The target is the protein BOLA2, from Mesangiospermae.

Target sequence: MGVTKEQVESSLTSKLKPSHLEVTDTSGGCGASFVVEIVSEQFEGKRLLERHRLVNAALEEEMKEIHALSIKKAITPEQWKQQQESVEPKSEA

Starting minibinder: GNSEDEYKEIVEDLEKRFKRVKRIAEKSGSKKFEDVVPDLEELLEELKMALNSGDKEAREKELKQLIEMFADLLTEFFELIKKEKED

Predicted structure:
């Protein structure tokens, strides 16, 4: 019935080669909407809008079927590491 | 009105939100906000161009995608403000 989480993960992995990737189906399993967290070296030197465009381009085929795609994070591995060092451990509130 | 009128109202609301973001970024003086303002401005220009497109079906899909990207950037902007206030 719709795009699967695995299809989204496969396309993002293939095209952006992320070091960290989380994809969540926010449509109750219908494949109509997804939220993405992605960490990739390919975002190096790119502004937020360009990073979001890269994600959308990687999912060009899937976007024909998806009603909504939200990008929660689109950062580099260095930015990811800095976030870990700049704040208290995220696993403990 | 029709769906065109509804999208025009949405874009006008997004422009008001952009002006608010711009004012906040200017008062903050933080370099972390420097990139968000021009990114949102670029999206607004694309939204306005899409509103004036002659192909209604392609226009509506493009408008929805651009609105979602705008909302995502707004969310990231306000998260940056939140973290900066917790310094």

All structures and effects on binding described here were predicted by computer, and none was measured.

The first step combined D35N and E68D in the binder and was predicted to be harmless. Position 35, on helix 2, grazed the target's R47 before and after, while the shorter D68, on helix 3, lost its hold on the target's L69. The binder shifted, loosening D39's grip as E42, E46 and K61 found new contacts, which may have evened things out. The starting design remained the baseline.

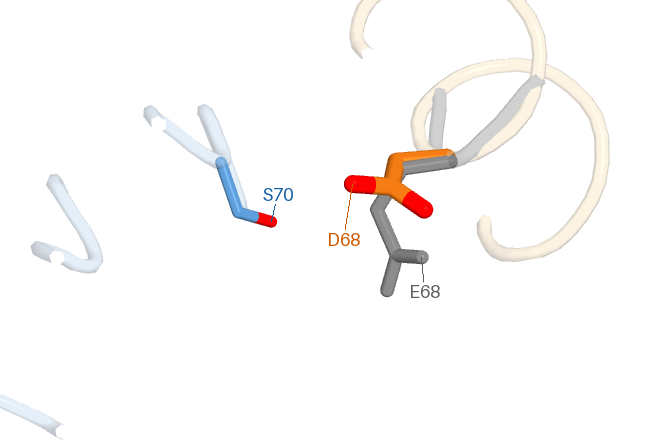
E68D near the target's S70, with the old binder laid onto the new pose, the old side chain gray, the new one orange and target residues blue. Each close-up shows one of several predicted models, with close polar atoms joined by dashes; only those that persist from model to model count as bonds in the text.

D39L and E42K came next, with a harmful predicted effect. In the baseline, these helix 2 acids formed salt bridges with the target's R47 and R53, respectively, and D39 also hydrogen-bonded to the target backbone at L49. The variant could not be placed reliably, plausibly because neither leucine nor lysine can offset an arginine's charge.

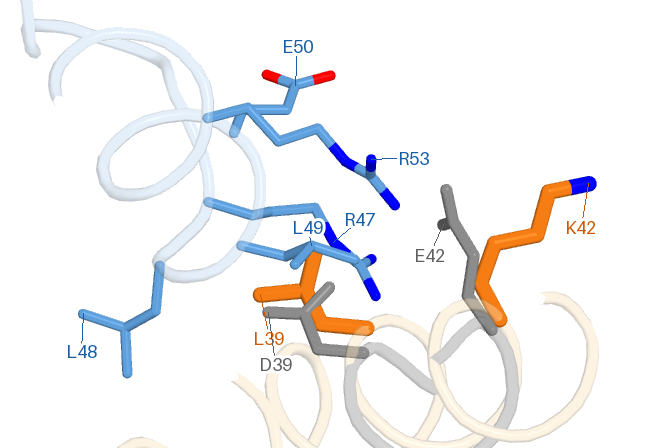
D39L and E42K laid onto the earlier pose, beside target residues R47, L49 and R53.

Pairing E42A with E76Q was also predicted to be harmful. Alanine gave up the salt bridge to the target's R53 and most of the contact with L49. On helix 3, Q76 stayed against the target's L48 and added hydrogen bonds to H52 and the I71 backbone, so the loss at binder position 42 seems the likelier cause.

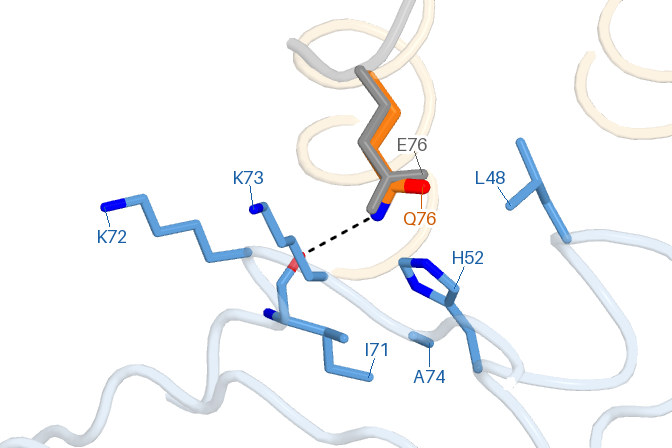
E76Q with target residues including L48, H52 and I71.

K64R and E76T, both on helix 3, were predicted to be helpful and entered the baseline. R64 brushed the target's H67, where lysine had made no lasting contact, T76 still rested on the target's L48, and the binder's E68 gained contact with the target's A68. An uncharged threonine may suit a leucine neighbor better than glutamate does, though the two substitutions were not tested apart.

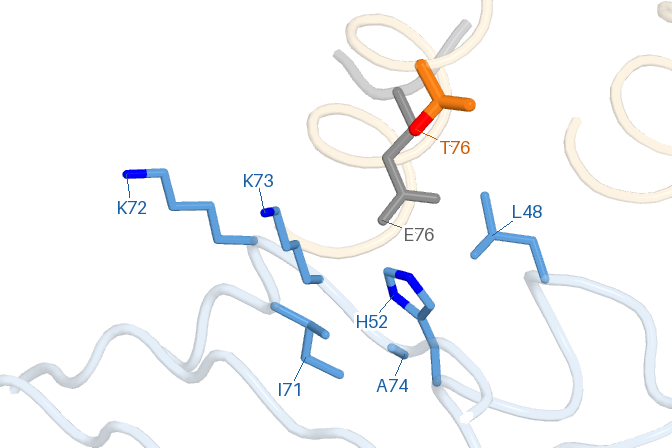
E76T among target residues including L48, H52 and I71.

The prediction for D35H, D39S and L73M together was strongly harmful. The binder's D35 and D39 had met the target's R47, and its L73 had leaned on L48 and H52, but the variant had no dependable docking position. Losing D39's charge was a feature shared with the earlier D39L variant, making it a reasonable suspect.

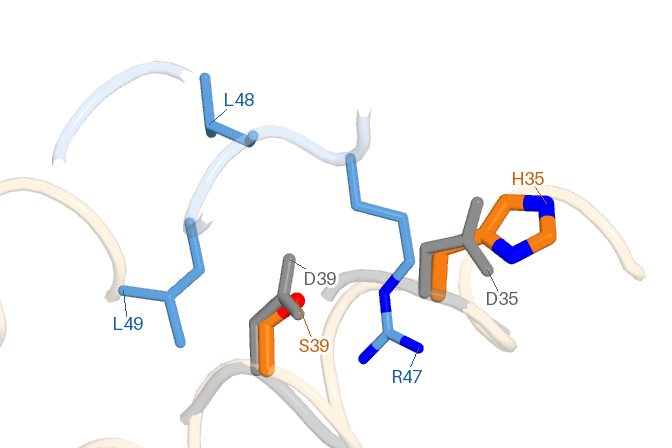
D39S and D35H laid onto the earlier pose, near target residues R47, L48 and L49.

The following step, P38E with L73I and E86A, was predicted to be helpful. On helix 2, E38 turned proline's faint contact with the target's R47 into a salt bridge. On helix 3, I73 reached the target's L49 as well as L48 and H52, while position 86 stayed clear of the interface. Better charge pairing, a closer hydrophobic fit or both could explain the gain, and all three substitutions were carried forward.

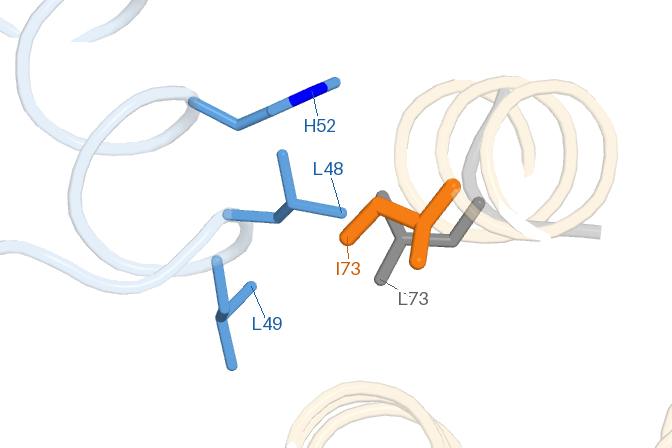
L73I beside the target's L48, L49 and H52.

L43G with E68A was predicted to be very harmful. Glycine erased the binder's contact from position 43 to the target's L49, and alanine only skimmed the target's L69, where glutamate had lain against L69 and S70. Both helices thus lost contact surface, and glycine's flexibility may also have weakened helix 2.

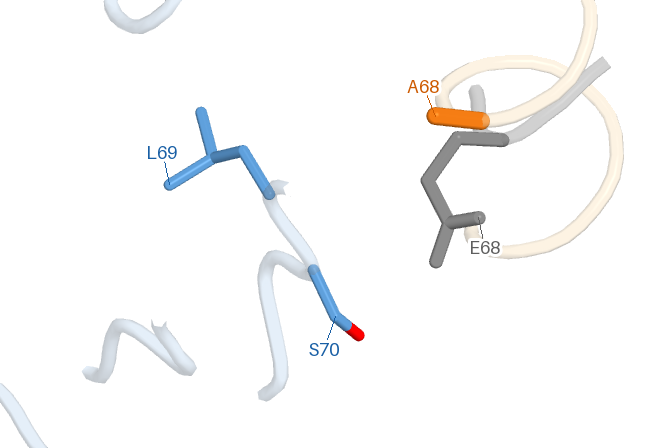
E68A next to the target's L69 and S70.

Introducing two tryptophans, L43W and K61W, was likewise strongly harmful in the prediction. The binder's L43 had nestled against the target's L49, and its K61, on helix 3, had lightly met the target's M63 and K64. No trustworthy complex emerged, perhaps because one or both large rings did not fit.

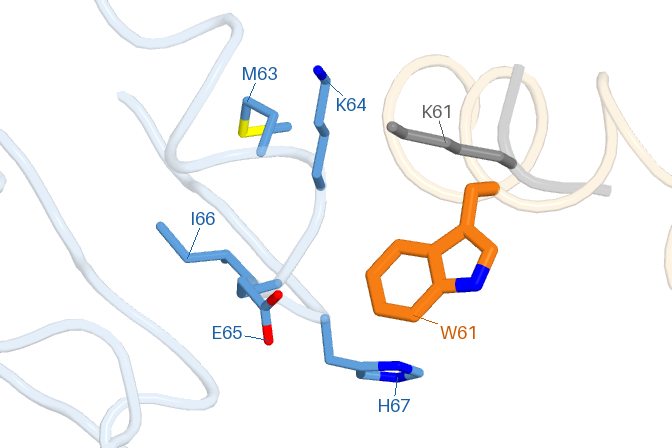
K61W laid onto the earlier pose, beside the target stretch from M63 to H67.

V36L and E68I were predicted to be helpful, and both joined the baseline. The longer L36, on helix 2, settled against the target's L48, which valine had hardly reached. I68 traded contact with the target's L69 for A68 while keeping S70, and the binder's R64 gained a hydrogen bond to the backbone of H67. Either hydrophobic side chain could have improved the fit.

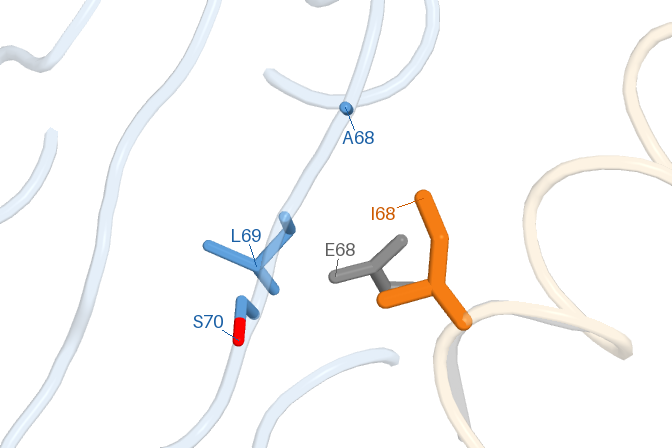
E68I against the target's A68, L69 and S70.

E4R on helix 1 and G54K in a loop were harmless by prediction. Neither position engaged the target before or after, which probably explains why the added positive charge made no difference. The baseline was unchanged.

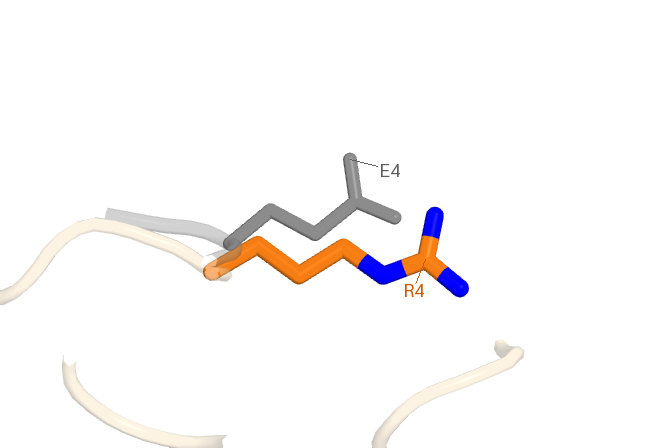
E4R, with no target residue close enough to be drawn.

A triple substitution, D39K, I68V and D72M, was predicted to be severely harmful, and it left the binder's placement uncertain. Lysine put a positive charge where aspartate had paired with the target's R47, and valine shortened the side chain facing the target's A68 and S70. Methionine could not be expected to replace D72's hydrogen bonds from helix 3 to the target's S70 and I71 backbone. The blame could not be divided among them.

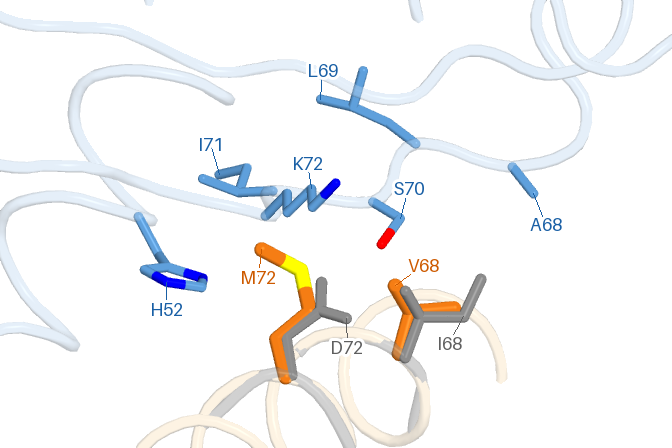
D72M and I68V laid onto the earlier pose, near target residues including H52, A68, S70 and I71.

For E38F, E42K and D72E, the predicted result was again very harmful. F38 lay against the target's R47, which E38 only grazed in this baseline, and E72 kept aspartate's hydrogen bonds while adding one to the target's H52. K42, however, lost the salt bridge to R53 and most contact with L49. That charge reversal is the clearest suspect, although extra contacts do not prove that the other substitutions fitted well.

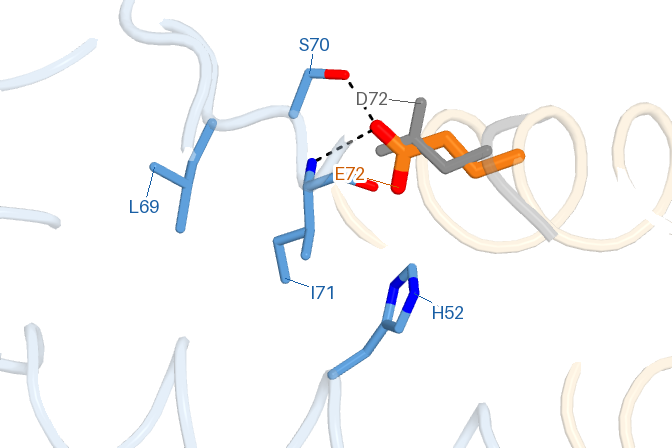
D72E with the target's H52, L69, S70 and I71.

D35E and the loop substitution S53M were predicted to be harmless but were not kept. Neither position held on to the target in either design. The binder's K61 lost its hydrogen bond to the backbone of the target's K64, apparently at little cost.

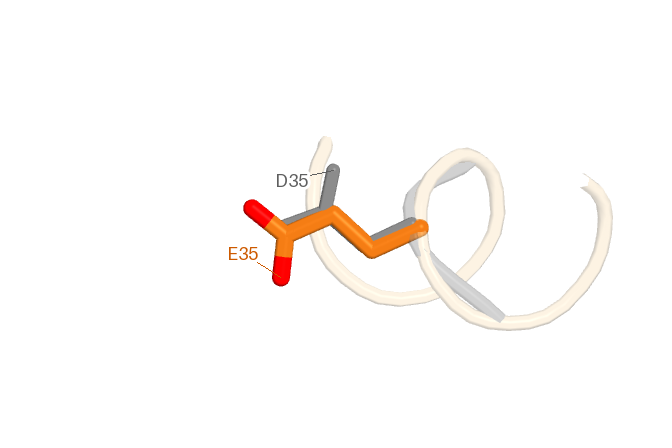
D35E, with no target residue near enough to appear.

Changing L43Y, R64Q and D72N at once was predicted to be highly harmful. Y43 spread beyond the target's L49 to L48 and H52, hydrogen-bonding to the histidine, but the binder moved and its L36 and D39 lost contacts. Q64 gave up the backbone hydrogen bond to the target's H67, and N72 lost those to S70 and I71. Tyrosine's new contacts may have come at the expense of the wider fit.

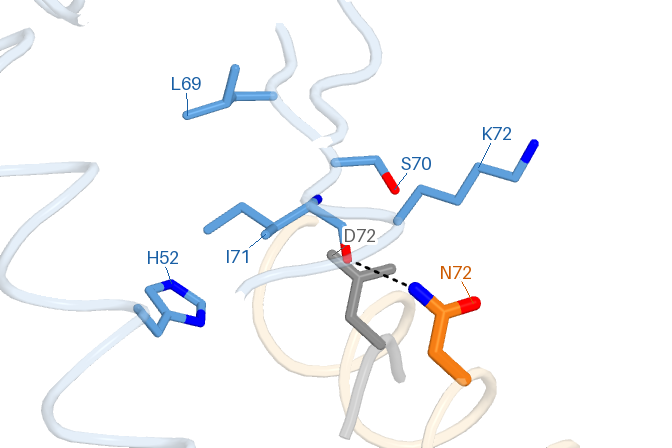
D72N near target residues including H52, S70 and I71.

E26K on helix 1 and E84I on helix 3 had a harmless predicted effect, and the baseline stood. Both sites stayed out of contact with the target, so a charge reversal and a new hydrophobic side chain probably had little to act on.

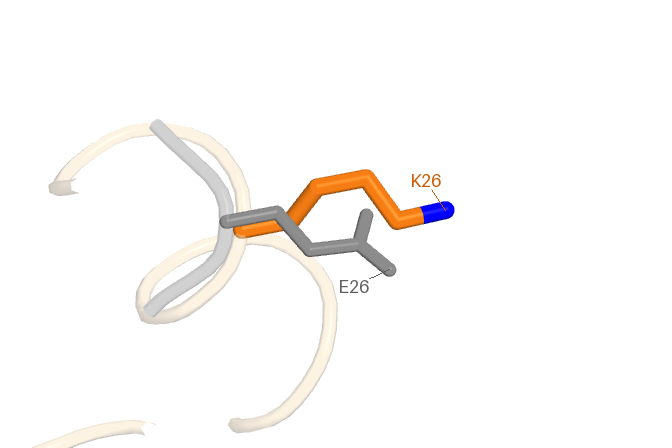
E26K, with no target residue within drawing range.

The helix 3 pair M69I and D72A was predicted to be very harmful. I69 made firmer contact with the target's H52, replacing methionine's light touches on L49, H52, R53 and N56. A72 had no side-chain group to hydrogen-bond with the target's S70 or I71 backbone, and that missing polar anchor probably outweighed any gain.

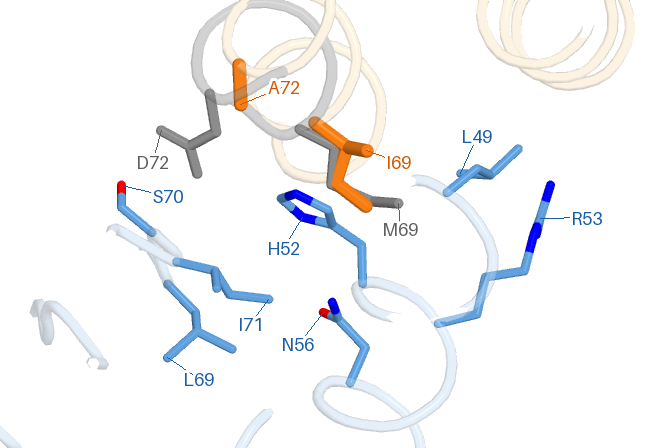
D72A and M69I with target residues including H52, S70 and I71.

Strong harm was also predicted for E46Q with D72F. On helix 2, the neutral Q46 could not maintain the salt bridge to the target's R53. F72 lay against the target's L48 and H52 but abandoned the hydrogen bonds to S70 and I71, suggesting that hydrophobic bulk did not make up for the polar contacts lost at the two sites.

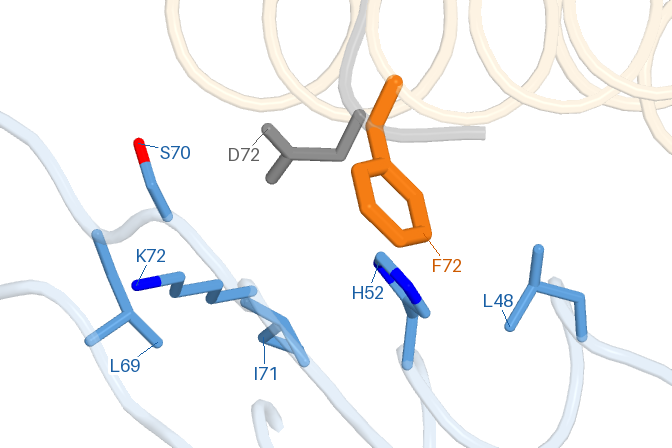
D72F among target residues including L48, H52, S70 and I71.

K61M and I68Q were harmful in the prediction. Methionine lacked lysine's hydrogen bonds to the target backbone at M63 and K64, while Q68 touched the target's L69 instead of A68 and S70. The binder's R64 and Q65 also lost backbone hydrogen bonds, so this stretch of helix 3 appeared to loosen as a unit.

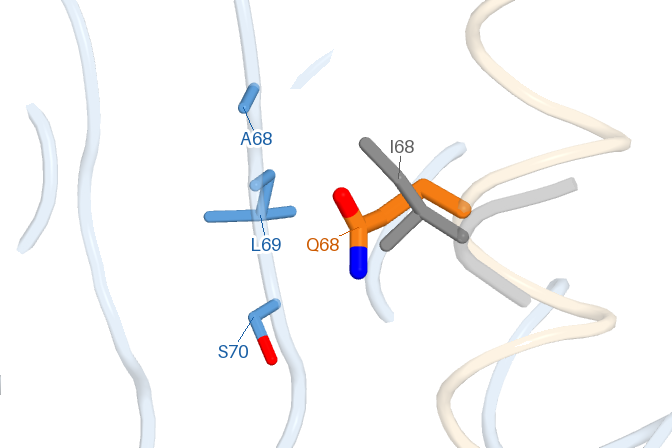
I68Q beside the target's A68, L69 and S70.

Together, L36A, E46K and I73A were predicted to be strongly harmful. A36 no longer reached the target's L48, A73 kept L48 but lost L49, and K46 brought a positive charge close to R53 in place of a salt bridge. The binder's E42 lost its own bridge to that arginine too. Thinner hydrophobic contact and charge repulsion could both have contributed.

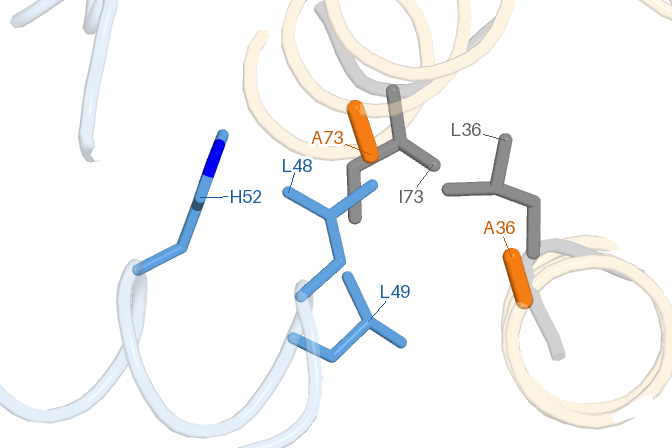
I73A and L36A near the target's L48, L49 and H52.

The best design overall carried V36L, P38E, K64R, E68I, L73I, E76T and E86A. It was predicted to bind far better than the starting design, with a confidently modelled interface.

Final sequence: GNSEDEYKEIVEDLEKRFKRVKRIAEKSGSKKFEDLVEDLEELLEELKMALNSGDKEAREKELRQLIIMFADILTTFFELIKKEKAD

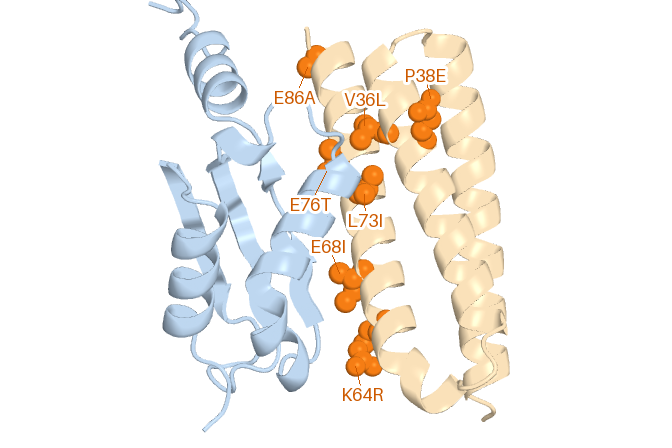
The final complex, with the target pale blue, the binder pale orange and side chains that differ from the start as orange spheres.

For BOLA2, the predictions favor a binder that combines acidic and hydrophobic side chains on helices 2 and 3, though the role of each position is inferred from substitutions made in groups. The target's arginines call for acids: D39 facing R47, and E42 and E46 facing R53. Its L48 and L49 are best covered by medium-sized aliphatic side chains, namely L36, L43 and I73, with T76 alongside.

Along the target's strand, the predictions favor the binder's I68 against A68 and S70, and D72 hydrogen-bonded to S70 and the I71 backbone. Every variant that replaced D72 fared much worse, even the one with glutamate. The binder's K61, R64 and Q65 supply further hydrogen bonds to the target backbone nearby.

The changes to avoid are neutral or positive residues at binder positions 39, 42 and 46, glycine or bulky aromatics at 43, and shrinking the hydrophobic side chains at 36, 68 and 73. Substitutions away from the interface, on their own, made no clear difference to predicted binding.